# Side-chain choices in a minibinder against a Nudix hydrolase domain-containing protein

This site on a Nudix hydrolase domain-containing protein mixes acidic side chains with arginines, aromatic rings and glycine-containing loops. A binder that covers it displaces water from charged groups and must repay that cost while fitting an uneven surface.

Target sequence: MADAPEFASREDWLNSLHRVFAAAGCLITDPEGRVLIVKAGYRDDWQFVGGTVDLGENAQQCATRELHEETGLHREAGDLLVVAWTHPSGELGHPACHFLFDLGVFPADTPIVLPEGELDAYRWATVPEALALLGPARALRLEAGLAARADGRARVVTAPNSGF

Starting binder, 87 residues long: SRILDEIEKLLEEYKRTGDEKIKMRAIRLARKVIIAILYSKGGIIKNVSDDERRKLYEYLEILASSDDVSRDELIEILEYLIKLENR

The two are predicted to dock like this:
Amino acid sequence: MADAPEFASREDWLNSLHRVFAAAGCLITDPEGRVLIVKAGYRDDWQFVGGTVDLGENAQQCATRELHEETGLHREAGDLLVVAWTHPSGELGHPACHFLFDLGVFPADTPIVLPEGELDAYRWATVPEALALLGPARALRLEAGLAARADGRARVVTAPNSGF
Amino acid sequence: SRILDEIEKLLEEYKRTGDEKIKMRAIRLARKVIIAILYSKGGIIKNVSDDERRKLYEYLEILASSDDVSRDELIEILEYLIKLENR
């Protein structure tokens, strides 16, 4: 016995649904296990190579595209390592769903070409360094991502201190 | 800041030329800045009010349809971001 719809129209029902913004990031390491992180002038903290998923692509394709756009490197994104939920500050807005993909190992002397005006710096950071520089939410993703790479089991996590 | 200097440069060039490559670059950059403000506590734009957050979410919705963002909408968004830094 199905319940009657609560809404006057399909459009009203669709508008009642929560929306989630999708983003993808790249876990990139060197042979010594240092992590490639980047710094944008519009942020206080460092971040993974990555960005928001565009119309017409999936999160893995986004990671592949963002790798090239933000570093000049070419590699198709590999295994999914982490799906992380992040909520905006305060009570407004939609959560973000962050997908962290394995981009594998590049030599530390690999030329990195940053997009002018968008990214200010990059660093091959040791894991302790990266954890400190990324801030709590991204540090959680890094820990989960390294664990997932090590045992082959993807992780689902929620960012700490979210506005939920 | 360098990112807002780049946004201002793109705004001026887009106003002058209407170039589609400039438009797409501006849309992607604006989206990245707005997402950073809304989903991260750091950055060049701090202490964002609830009213400012509501406006940024409205703009993010507009930018989600990036192929159909109008000239006027894009200019409004870029000008808002520049003004938000200078408040």

All structures and effects on binding described here are computed predictions, not measurements. Each design makes one replacement in the parent sequence, meaning the best binder so far.

## 1. L to Y at position 29

This replacement is predicted to neither help nor hurt binding. In helix 2, L29 rests against target E118. Tyrosine also reaches target Y42, but binder I3 and K32 lose their packing against E118, so gains and losses may cancel. L29 stays.

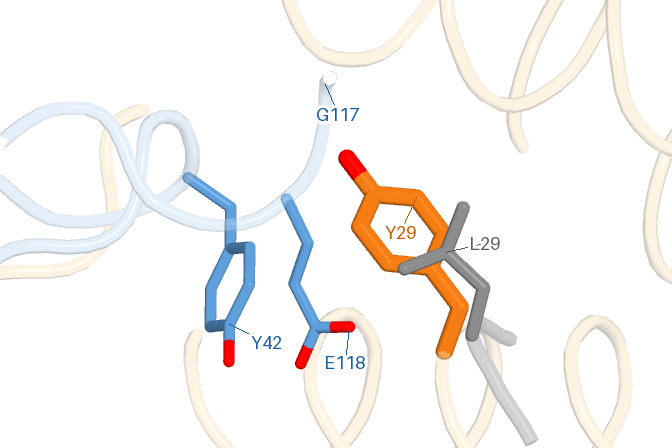
L to Y at position 29 beside target Y42, G117 and E118, with the old side chain gray, the new one orange and target residues blue. These views use one predicted model apiece and draw its polar contacts as dashes; some don't hold up in repeat predictions, and the text doesn't count them.

## 2. G to Q at position 42

Against the target, this variant is expected to perform on par with the parent sequence. The binder's loop glycine only grazes target D44, and glutamine merely brushes D44 and D45. Its amide apparently finds no firm partner, and glycine stays.

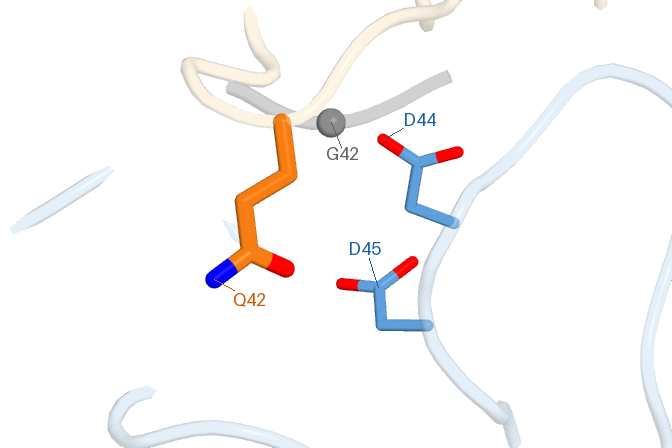
G to Q at position 42, with target D44 and D45.

## 3. A to Q at position 36

Glutamine here presumably makes the binder inferior to the parent sequence. In helix 2, the methyl group of A36 nestles against target Y42 and R43. The variant has no reliable modelled pose, so crowding by the longer side chain is only an inference. A36 stays.

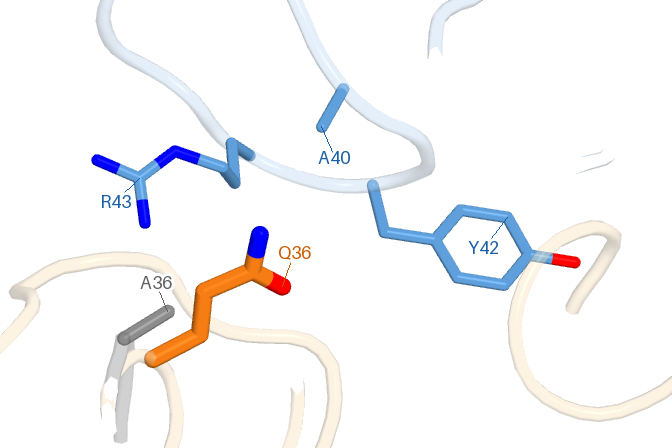
A to Q at position 36, with target A40, Y42 and R43.

## 4. I to V at position 3

This replacement is predicted to help binding greatly. In helix 1, I3 lies against target Y42 and E118. Valine, one carbon smaller, keeps the Y42 contact and forms a backbone hydrogen bond with target G117, while binder R28 gains packing against target R65. The shorter branch may let the helix sit more comfortably against these loops. V3 enters the parent sequence.

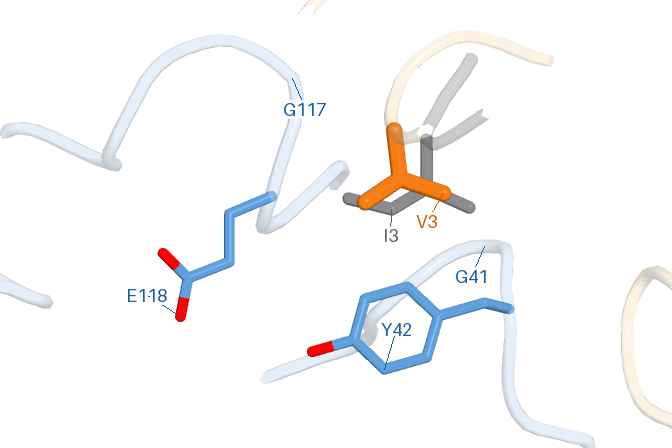
I to V at position 3, with target G41, Y42, G117 and E118.

## 5. G to S at position 43

The serine variant performs about as well as the parent sequence in the predictions. The binder's loop glycine skims target Y42 and D44, and serine skims only Y42. The added hydroxyl seems to have little to do, so glycine stays.

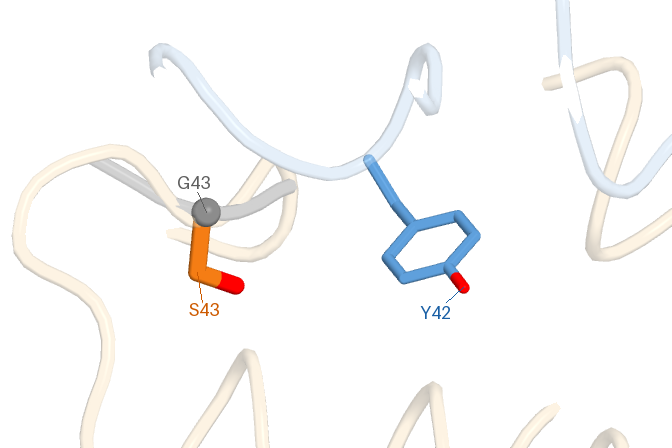
G to S at position 43, with target Y42.

## 6. R to Y at position 31

In predicted binding, tyrosine makes the binder far inferior to the parent sequence. R31, in helix 2, forms a salt bridge with target D54 and a hydrogen bond with target T52. A neutral ring cannot reproduce that charge pairing, which may be why the variant cannot be placed with confidence. R31 stays.

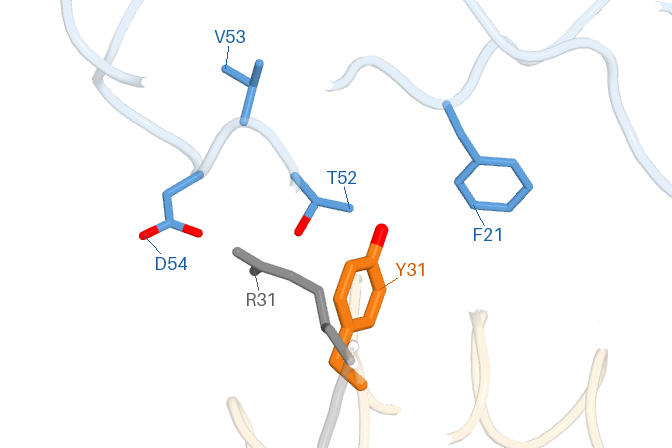
R to Y at position 31, with target F21, T52, V53 and D54.

## 7. D to P at position 67

This replacement helps computed binding. Binder D67 sits in a loop, scarcely reaching target L55, and proline makes no lasting contact, so the contacts do not explain the gain. Proline might stiffen the loop, or losing a negative charge might suit an acidic site. P67 is carried forward.

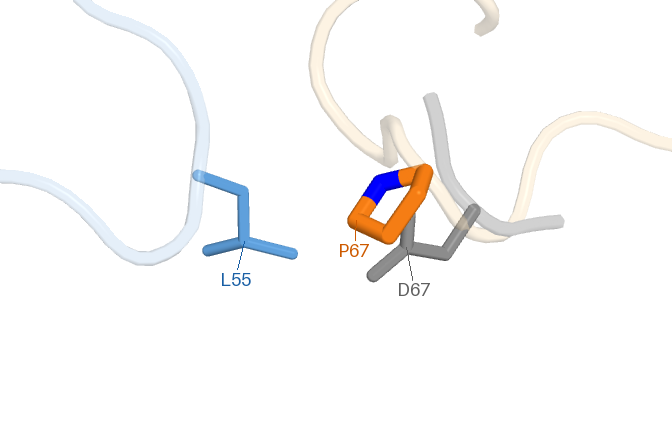
D to P at position 67, with target L55.

## 8. K to E at position 32

Against the target, this variant is predicted to perform far worse than the parent sequence. From helix 2, K32 forms salt bridges with target E66, E70 and E118 and a hydrogen bond to the backbone of G50. Glutamate would bring a negative charge into that acidic cluster, probably causing repulsion, and no dependable pose emerges. K32 stays.

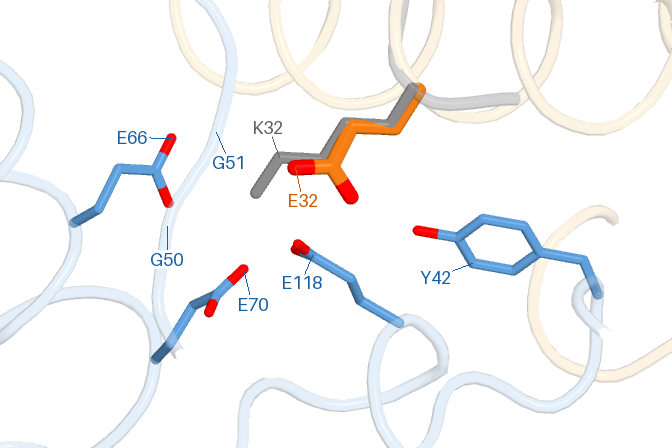
K to E at position 32, with the variant laid onto the parent's pose beside target Y42, G50, G51, E66, E70 and E118.

## 9. A to L at position 36

Leucine presumably leaves the binder far inferior to the parent sequence. Alanine fits against target Y42 and R43, whereas the variant's placement is uncertain. Since polar glutamine and nonpolar leucine both fare worse, size is the likely problem. A36 stays.

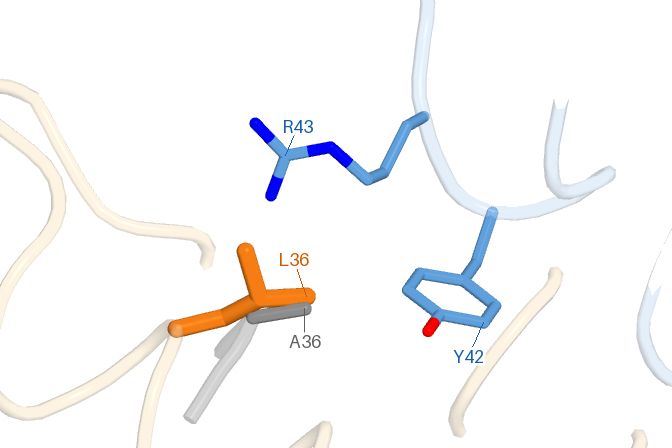
A to L at position 36, with target Y42 and R43.

## 10. V to I at position 3

Restoring isoleucine hurts predicted binding. Both residues touch target Y42, and isoleucine adds packing against E118 and a backbone hydrogen bond with G117, while binder E6 loses contact with target E116. Since either residue can form that bond, it is unlikely to explain design 4. Fit seems to matter more than added contacts, and V3 stays.

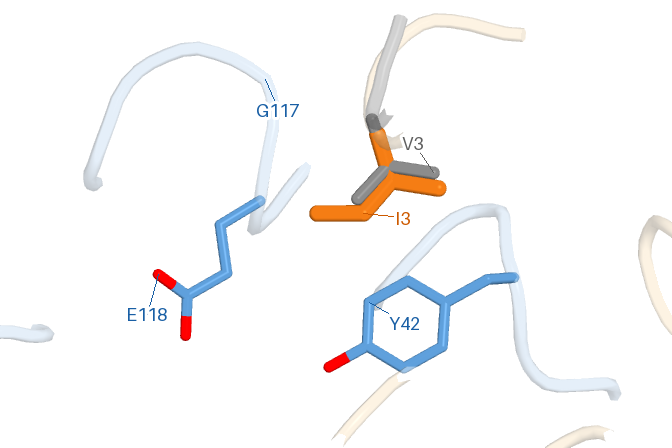
V to I at position 3, with target Y42, G117 and E118.

## 11. R to K at position 2

The lysine variant is expected to match the parent sequence. R2, in helix 1, forms a salt bridge with target D120, while lysine only brushes D120 and G117. That bridge appears dispensable, at least when the positive charge remains. R2 stays.

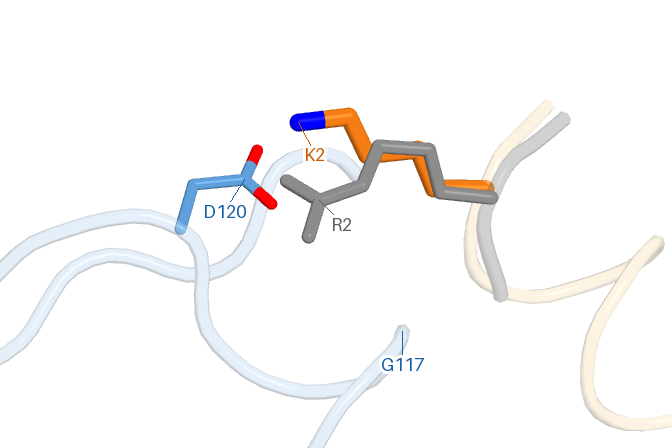
R to K at position 2, with target G117 and D120.

## 12. V to Y at position 3

In modelled binding, tyrosine makes the binder far inferior to the parent sequence. Like valine, it leans on target Y42, though binder E6 loses its contact with target E116. That small change hardly explains so large a drop, but the ring may be too bulky for the helix to seat well. V3 stays.

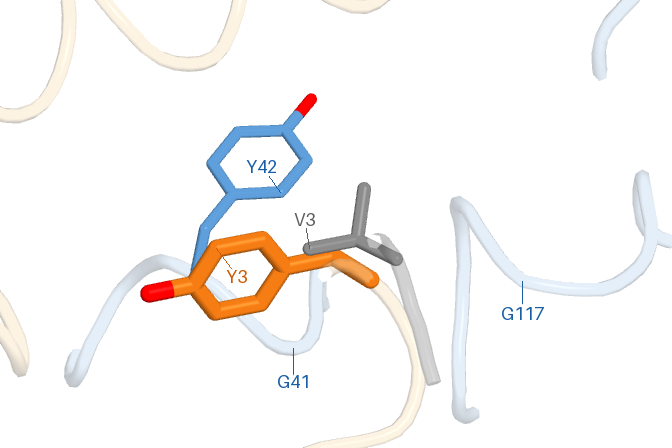
V to Y at position 3, with target G41, Y42 and G117.

## 13. S to F at position 65

This replacement is predicted to help binding. In helix 3, S65 hardly reaches target L55, whereas phenylalanine lies against target R19, V20, F21 and H94. Nearby, binder E61 gains a hydrogen bond to H94 and binder A64 meets F21. Burying the ring plausibly outweighs the contacts lost elsewhere, including those to target E116. F65 joins the parent sequence.

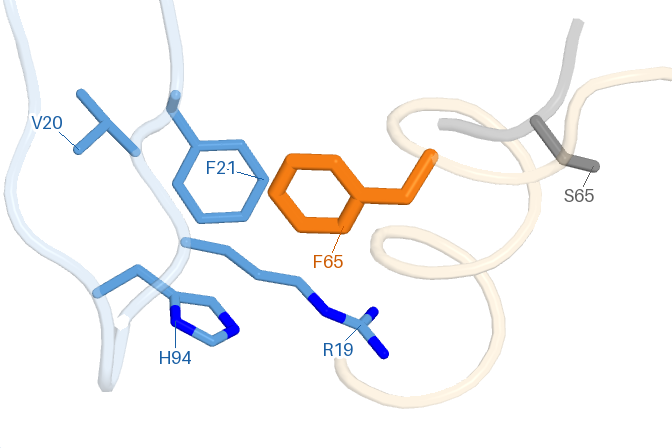
S to F at position 65, with the old binder laid onto the new pose beside target R19, V20, F21 and H94.

## 14. E to V at position 6

Against the target, this variant is computed to perform on par with the parent sequence. E6, in helix 1, lightly touches target E116 and G117. Valine settles against G117, but binder V3 loses that contact and binder K32 loses its bridge to target E118. The trade appears even, and E6 stays.

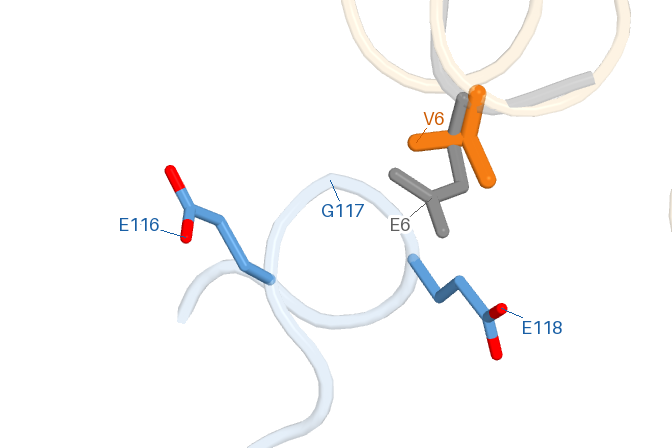
E to V at position 6, with target E116, G117 and E118.

## 15. A to M at position 64

Methionine presumably leaves the binder level with the parent sequence. A64, in helix 3, touches target F21, and the flexible methionine also reaches target T52. Binder R31 loses its hydrogen bond to T52, perhaps offsetting the extra packing. A64 stays.

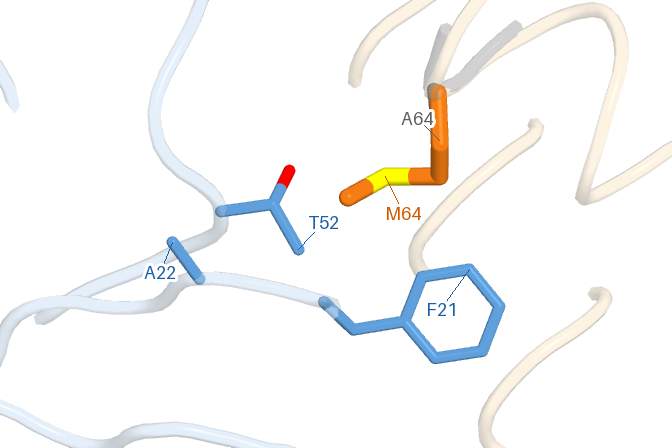
A to M at position 64, with target F21, A22 and T52.

## 16. Y to H at position 39

This replacement neither helps nor hurts predicted binding. Y39, in helix 2, rests on target S162 and F164. Histidine keeps both contacts, reaches target E91 and L92, and hydrogen-bonds to E91, S162 and the F164 backbone. These bonds may only repay the cost of stripping water from polar groups. Y39 stays.

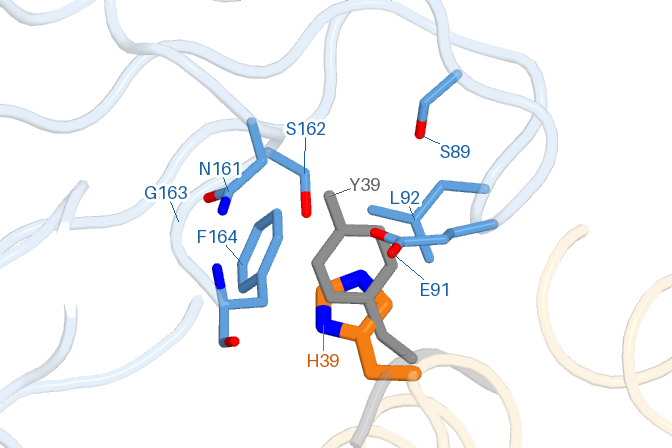
Y to H at position 39, with target residues including E91, L92, S162 and F164.

## 17. V to Q at position 3

The glutamine variant is expected to perform far worse than the parent sequence. It trades valine's packing against target Y42 and G117 for a hydrogen bond to the E118 backbone. Binder K32 also loses its bond to target G50, and binder V33 leaves Y42. A longer, polar side chain here seems to disturb helix 2 as well. V3 stays.

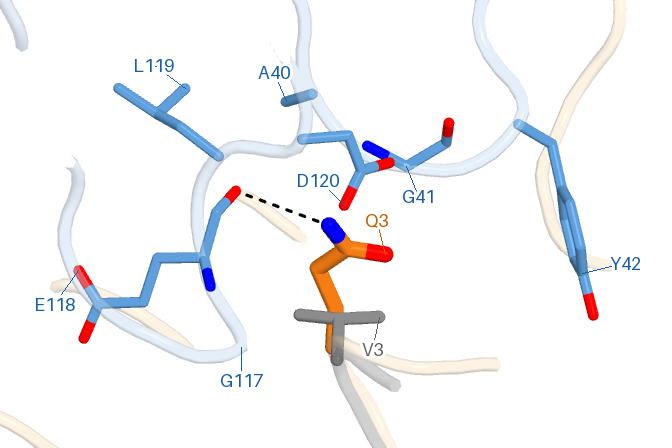
V to Q at position 3, with target residues including Y42, G117 and E118.

## The resulting binder and what the target favors

The best sequence is design 13, which carries V3, F65 and P67. It ranks far above the start in predicted binding, and its interface is modelled with confidence.

Final sequence: SRVLDEIEKLLEEYKRTGDEKIKMRAIRLARKVIIAILYSKGGIIKNVSDDERRKLYEYLEILAFSPDVSRDELIEILEYLIKLENR

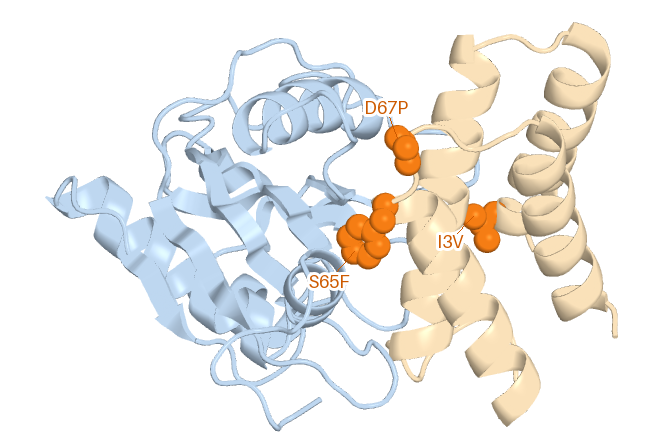
The final complex, with the target pale blue, the binder pale orange and side chains that differ from the start as orange spheres.

The predictions favor positive charge along helix 2: K32 for target E66, E70 and E118, and R31 for target D54. Binder R28 also pairs with target D54 and E69, though it is not varied here.

Around target Y42, they favor small nonpolar side chains, with valine at binder position 3 and alanine at 36. A large ring is favored at position 65, where phenylalanine covers the patch around target F21 and H94. Proline is preferred to aspartate at 67, possibly for indirect reasons. Positions 2, 6, 29, 39, 42, 43 and 64 tolerate the replacements tried without benefiting.

The changes to avoid, by these predictions, are giving up the positive charge at 31 or 32 and enlarging the side chain at 3 or 36, whether the added bulk is polar or nonpolar.